Mutating a nanobody against the phosphocarrier protein HPr

The target is the bacterial phosphocarrier protein HPr: MPQTSLNLVNPLGLHARAASKFVNLAKTFESDVQLGKGDTDADGKSIMSVMLLAAPVGSEVRLSVTGPDEDEAFAALKDLIEQGFGELD

The starting nanobody, numbered sequentially rather than by an antibody scheme: DVQLVESGGGLVQPGGSLRLSCVASGFKFEYYVMGWVRQAPGKGLEWVSDIVDENHIFYADSVKGRFAISRDNAKNTLYLQMNRLKPEDTAVYYCARHSIPAKGGYIPPGTIAGQGTQVTVSS

Structure prediction before any mutation:
């Protein structure tokens, strides 16, 4: 079960476009995906849950992936977050 | 300034169709949930539909199968195709920008709405 903490680097954080990119990518994998902030965990395949985290830029989020393709899913989702969801300049 | 300008309303007979448009300016359109809310005469606001992207579209039960929401991010434009219109669809329709989807009727804090466009369904 790969997991890590990451800080959001894109100016708007987990707003609609960033959240939809995360959720759409997560849905391509069979593994369960969790994205957490503080005491709240969100189903990473639920757009409502991810957006309700309301994570601004600089927020620390926790990524956790469990399942048959967890290593591939974790690597892809971690990379998406580190790239700022394609919203860095 | 954030601006949302609705158009496409009008008078139509029951069973007819209308297509509403909303042109947005003053913000990064593709970064936000967009949707439609409506207010019938003498009634409160009723959520109609939201779109995040083509994979995350939500409708109120009263309009499912009859209305189709879409957006064109290149044109900063939100659309609502309304088919098989009924007299109970008569309302002012507002384009709305939300921070999260309003699914379930909850309108998020910070929602911005336009001036509205009147839709009247009458014989």
């Amino acid at each position: 079960m790969p997991q890590t903490s990451l800080n959001l680097v894109n100016p708007l954080g987990l707003h609609a476009r960033a959240a939809s990119k995360f959720v759409n990518l997560a849905k391509t994998f069979e593994s369960d995906v969790q994205l957490g902030k503080g005491d709240t965990d969100a189903d990473g395949k639920s757009i409502m849950s991810v957006m309700l985290l309301a994570a601004p830029v600089g927020s620390e989020v926790r990524l956790s992936v469990t399942g048959p393709d967890e290593d591939e899913a974790f690597a892809a989702l971690k990379d998406l977050i580190e790239q700022g969801f394609g919203e860095l300049d | 300034d954030v601006q949302l300008v609705e158009s496409g309303g009008g008078l139509v007979q029951p069973g007819g169709s209308l297509r509403l448009s909303c042109v947005a300016s003053g913000f990064k359109f593709e970064y936000y949930v967009m949707g439609w809310v409506r207010q019938a005469p003498g009634k409160g606001l009723e959520w109609v539909s939201d779109i995040v992207d083509e994979n995350h579209i939500f409708y109120a039960d009263s309009v499912k199968g009859r209305f189709a929401i879409s957006r064109d991010n290149a044109k900063n434009t939100l659309y609502l195709q309304m088919n098989r219109l009924k007299p109970e669809d008569t309302a002012v329709y507002y384009c709305a920008r939300h921070s999260i989807p309003a699914k379930g009727g909850y309108i998020p804090p910070g929602t911005i709405a336009g001036q509205g466009t009147q839709v009247t369904v009458s014989s």

All structures and effects on binding described here come from computational prediction, not from laboratory measurement.

What happens on mutating the binder's Tyr31 to Glu? Computed binding goes down. The tyrosine rests against the target's Leu12, His15, Arg17 and Glu87, with a backbone hydrogen bond to His15, whereas the variant cannot be placed reliably. Glutamate probably offers too little packing surface, and HPr's Glu87 may repel it.

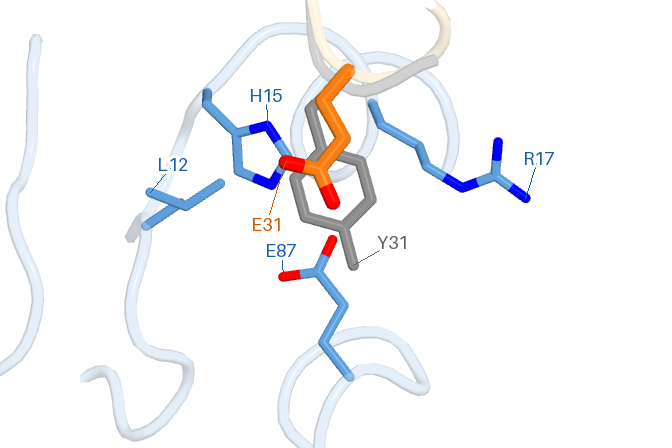
Tyr31 (gray) to Glu (orange), with the target's Leu12, His15, Arg17 and Glu87 in blue. Only one of the repeated predictions is pictured each time, with dashes for its possible hydrogen bonds; the text goes by what most predictions agree on, which may be fewer bonds.

How does the starting design respond to Asp53 to Leu? It ranks worse. Aspartate hydrogen-bonds to Ser20 and Asn24 on a target helix, which a leucine side chain cannot do. That is a plausible cause, though the variant gives no dependable pose to inspect.

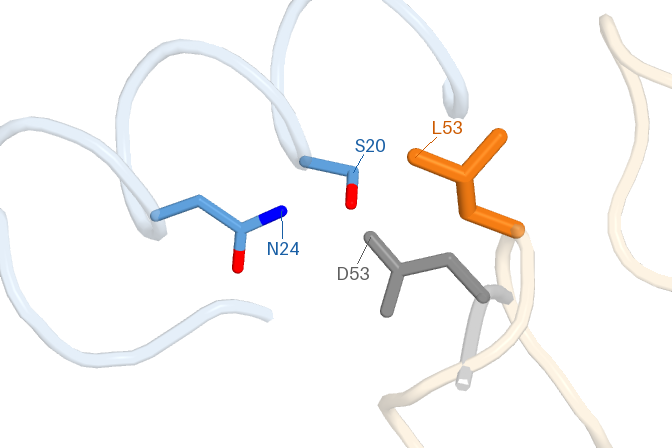
Asp53 to Leu, beside the target's Ser20 and Asn24.

What about the binder's Tyr32 to Trp? Computed binding holds about level. Either ring only grazes the target's Ala16, so the added bulk seems to find no use.

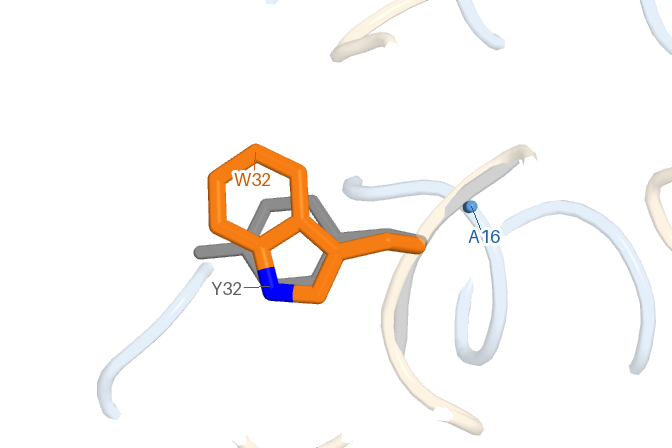
Tyr32 to Trp, with the target's Ala16.

And Tyr32 to Phe? The ranking again stays about the same. The faint contact with HPr's Ala16 persists, suggesting that the hydroxyl contributes little here. Tyr32 stays.

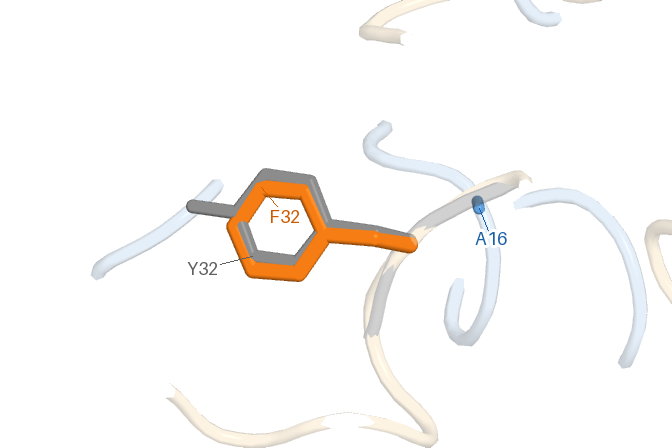
Tyr32 to Phe, with the target's Ala16.

What does Ile100 to Val do to the nanobody? Computed binding is essentially unchanged. Isoleucine lies against the target's Met51, and valine meets both Met51 and Leu52. Either branched hydrophobic residue appears to suit this greasy helical patch, and Ile100 is retained.

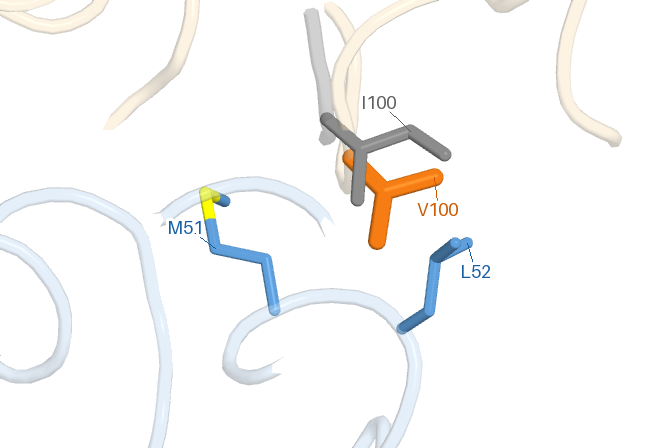
Ile100 to Val, near the target's Met51 and Leu52.

How does the binder's Ala102 to Gly fare? It is computed to be about neutral and is set aside. Neither residue keeps a consistent contact with HPr.

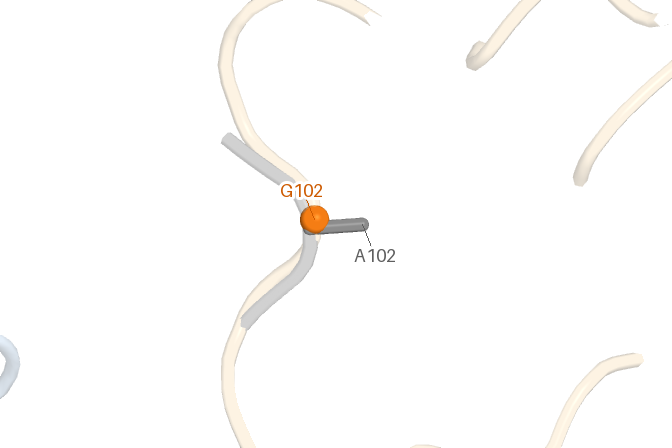
Ala102 to Gly, with no target residue near enough to draw.

What follows from the binder's Val52 to Ile? Computed binding goes up, and this variant becomes the working design. Valine touches the target's Ala16, while isoleucine, one carbon larger, also reaches Ile47, probably filling a hydrophobic gap. Elsewhere, the binder's Asn55 and His56 settle against the target's Asn24 and Ser20, respectively. His56 loses its hydrogen bond to HPr's Lys27, and the binder's Val33 draws back from HPr's Met51.

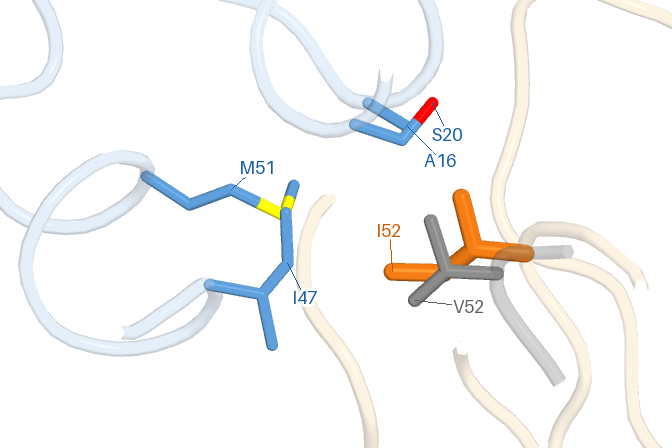
Val52 to Ile, among the target's Ala16, Ser20, Ile47 and Met51.

With Ile52 in place, what is the effect of His56 to Tyr? The variant ranks about level, so histidine remains. Histidine contacts the target's Ser20, Val23 and Ile47; tyrosine trades Val23 for Asn24 and hydrogen-bonds to it. The binder's Tyr32 and Val33 gain packing against HPr's Leu12 and Met51, but its Asp53 and Asn55 lose their bonds to HPr's Asn24. The gains and losses may cancel.

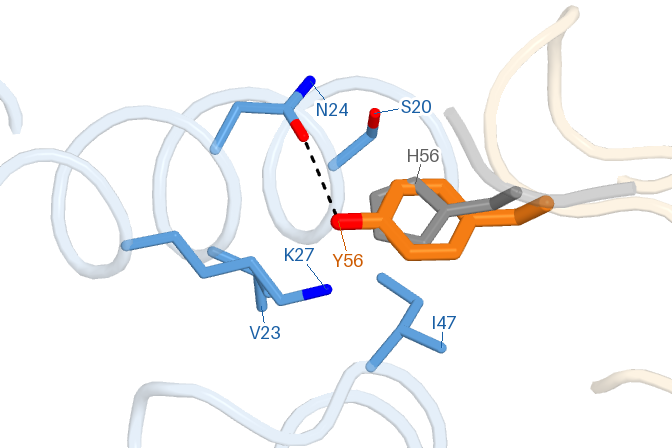
His56 to Tyr, with the target's Ser20, Val23, Asn24, Lys27 and Ile47.

Where does the binder's Ser99 to Trp land? It ranks better and joins the working design. Both residues merely brush the target's Met51, so direct contact does not explain the gain. The neighboring Ile100 adds contacts with HPr's Met48 and Leu52, which hints that the bulky ring repositions the binder's loop.

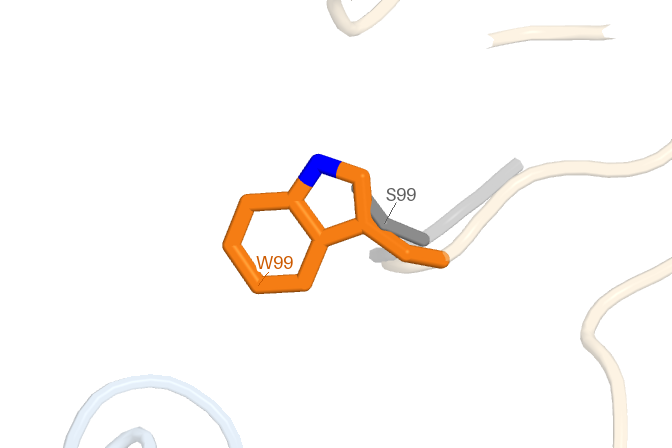
Ser99 to Trp, with no target residue close enough to show.

What if Val33 to Leu, Asn55 to Asp and His56 to Tyr are made together in the binder? The combination is computed to be favorable, and all three carry forward. Leu33 skims the target's Ala16 and Met51 as valine does, and now His15 too. Asp55 preserves the hydrogen bond to HPr's Asn24. Tyr56 again trades the target's Val23 for Asn24, this time hydrogen-bonding to Lys27 as well as Asn24.

Farther away, the binder's Tyr32 gains packing against HPr's Leu12 and His15, and its Tyr31 exchanges a backbone bond to HPr's His15 for one with Arg17. The binder's Glu30 loses its packing and salt bridge with that arginine. No single mutation can take the credit, and Tyr56 alone is neutral in the earlier background.

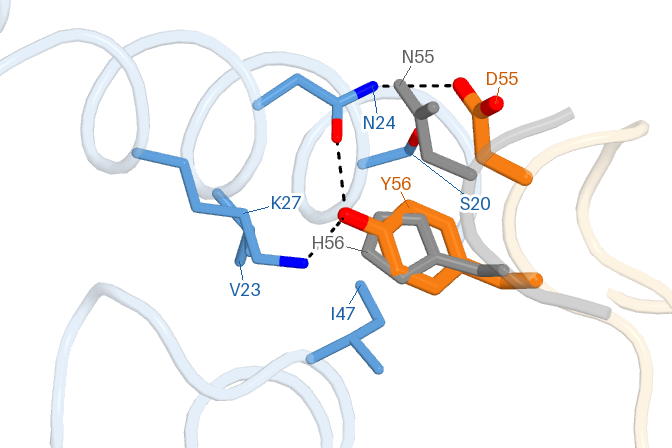
His56 to Tyr and Asn55 to Asp, with the target's Ser20, Val23, Asn24, Lys27 and Ile47.

How does Ala102 to Gly fare in this working design? Computed binding goes up, and Gly102 is kept. Neither residue holds a lasting contact with the target, so the contacts leave this unexplained. Glycine's backbone freedom might help a loop that now carries Trp99. A mutation that is neutral in one sequence can matter in another.

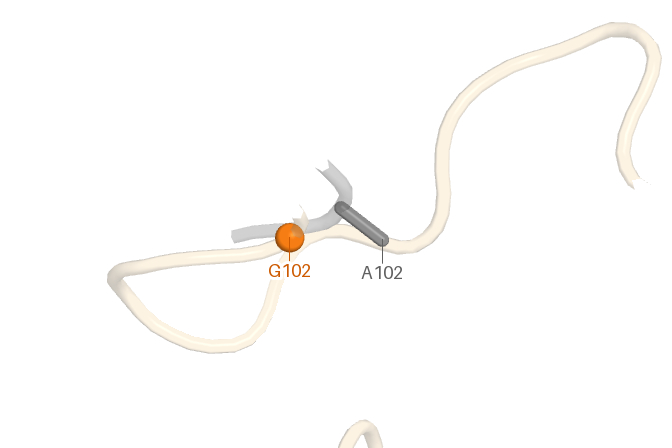
Ala102 to Gly, with no target residue within drawing range.

What comes of the binder's Trp99 to Tyr? The variant ranks worse. By this stage tryptophan lies against the target's Leu12 and His15 and makes a backbone hydrogen bond to His15. Tyrosine keeps only the His15 packing, so its smaller ring probably cannot span this target loop.

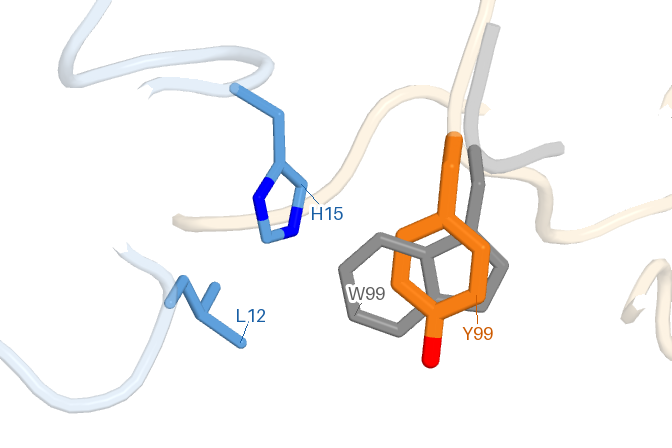
Trp99 to Tyr, beside the target's Leu12 and His15.

How do Glu30 to Asp, Tyr31 to Val and Trp99 to Ser act together in the nanobody? Computed binding goes down sharply. Asp30 turns a glancing contact with HPr's Arg17 into a salt bridge. Val31 keeps the target's Leu12 and Arg17 and gains packing and a backbone bond with His15, but loses Glu87. Ser99 gives up tryptophan's contacts and only grazes HPr's Met51. The binder's Tyr56 also loses its bond to HPr's Lys27, and its Phe58 leaves HPr's Met48. Removing the large rings is a likely cause, though the mutations' effects cannot be separated.

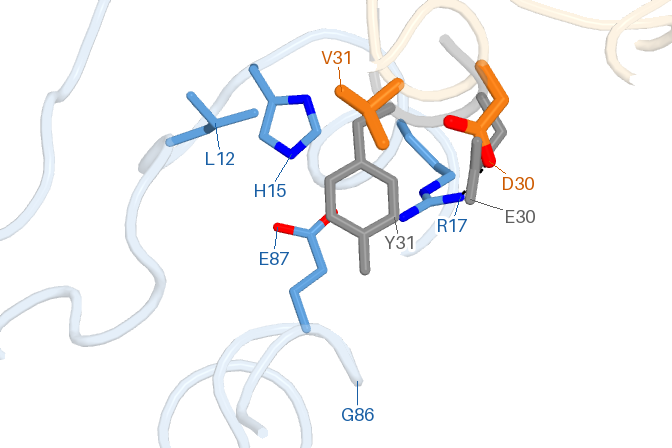
Tyr31 to Val and Glu30 to Asp, with the target's Leu12, His15, Arg17, Gly86 and Glu87.

What is the result of the binder's Tyr56 to Arg? It is computed to be strongly unfavorable. Tyrosine covers the target's Ser20, Asn24 and Ile47 and hydrogen-bonds to Asn24 and Lys27, while the arginine variant has no trustworthy pose. Since histidine and tyrosine both fit, the site may prefer a ring, and a positive charge could be unwelcome near HPr's Lys27.

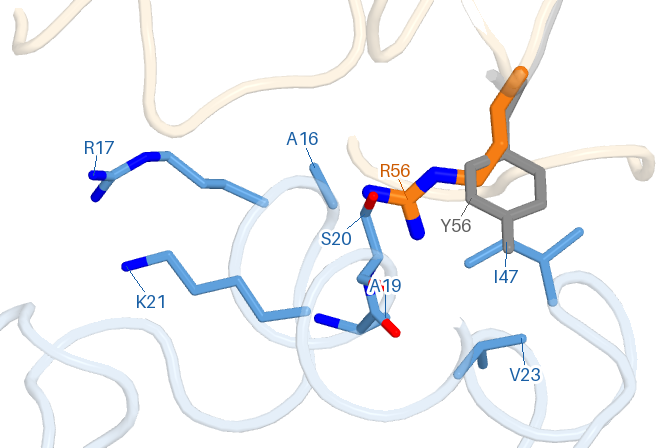
Tyr56 to Arg, overlaid on the earlier design's pose, with target residues including Arg17, Ser20, Lys21, Val23 and Ile47.

What about the binder's Asp53 to Gly? Computed binding goes down. Aspartate hydrogen-bonds to the target's Ser20, whereas glycine scarcely reaches Ser20 or Ala16. The binder's Phe58 gains contact with HPr's Ile47, but its Tyr56 loses the bond to HPr's Lys27. Together with the leucine variant, this suggests that position 53 needs a side chain able to hydrogen-bond.

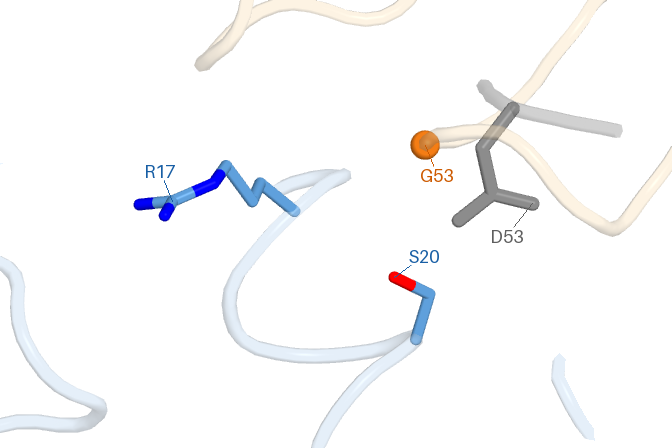
Asp53 to Gly, near the target's Arg17 and Ser20.

How does the working design take Glu30 to Tyr? It ranks far worse. Glutamate hardly meets the target's Arg17, while tyrosine leans on it and adds a backbone hydrogen bond. The binder also gains a salt bridge from Asp53 to HPr's Arg17, a backbone bond from Tyr31 to HPr's His15, and packing of Phe58 against HPr's Ile47. Its Trp99, however, loses the backbone bond to that histidine. This loss may matter, but the contacts do not explain so large a drop.

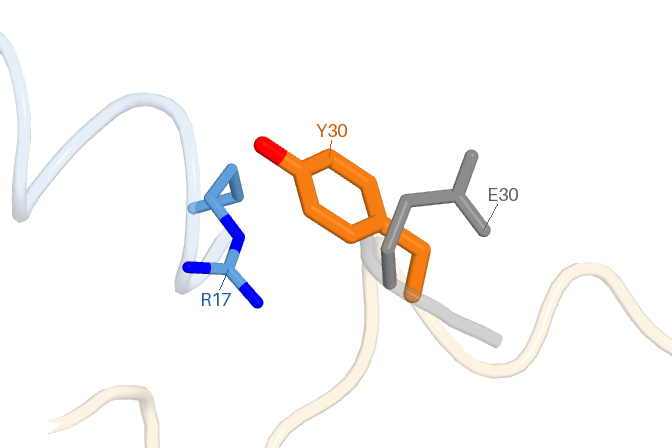
Glu30 to Tyr, with the target's Arg17.

The best design overall carries Val33 to Leu, Val52 to Ile, Asn55 to Asp, His56 to Tyr, Ser99 to Trp and Ala102 to Gly. It ranks far better than the start and has a confidently predicted interface: DVQLVESGGGLVQPGGSLRLSCVASGFKFEYYLMGWVRQAPGKGLEWVSDIIDEDYIFYADSVKGRFAISRDNAKNTLYLQMNRLKPEDTAVYYCARHWIPGKGGYIPPGTIAGQGTQVTVSS

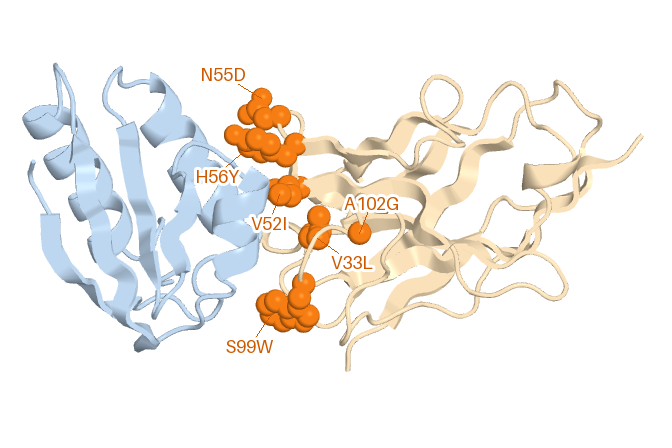
The final complex, with HPr in pale blue, the nanobody in pale orange and its mutated side chains as orange spheres.

The predictions favor a binder that lays aromatic rings over HPr's Leu12 and His15 loop, here Tyr31, Tyr32 and Trp99, with Tyr31 also reaching the target's Arg17 and Glu87. Along the target's helical Ser20, Asn24 and Lys27, they favor hydrogen-bonding partners: the binder's Asp53, Asp55 and Tyr56. HPr's Ala16, Ile47, Met48, Met51 and Leu52 suit nonpolar side chains, supplied by Ile52, Phe58, Ile100 and Pro101. Glycine at binder position 102 helps only in the later background.

The predictions disfavor Glu at binder position 31, Leu or Gly at 53, Tyr in place of Trp at 99 and, especially, Arg at 56, Tyr at 30 or the combination of Asp30, Val31 and Ser99. Added contacts with the target's Arg17 do not by themselves ensure better computed binding.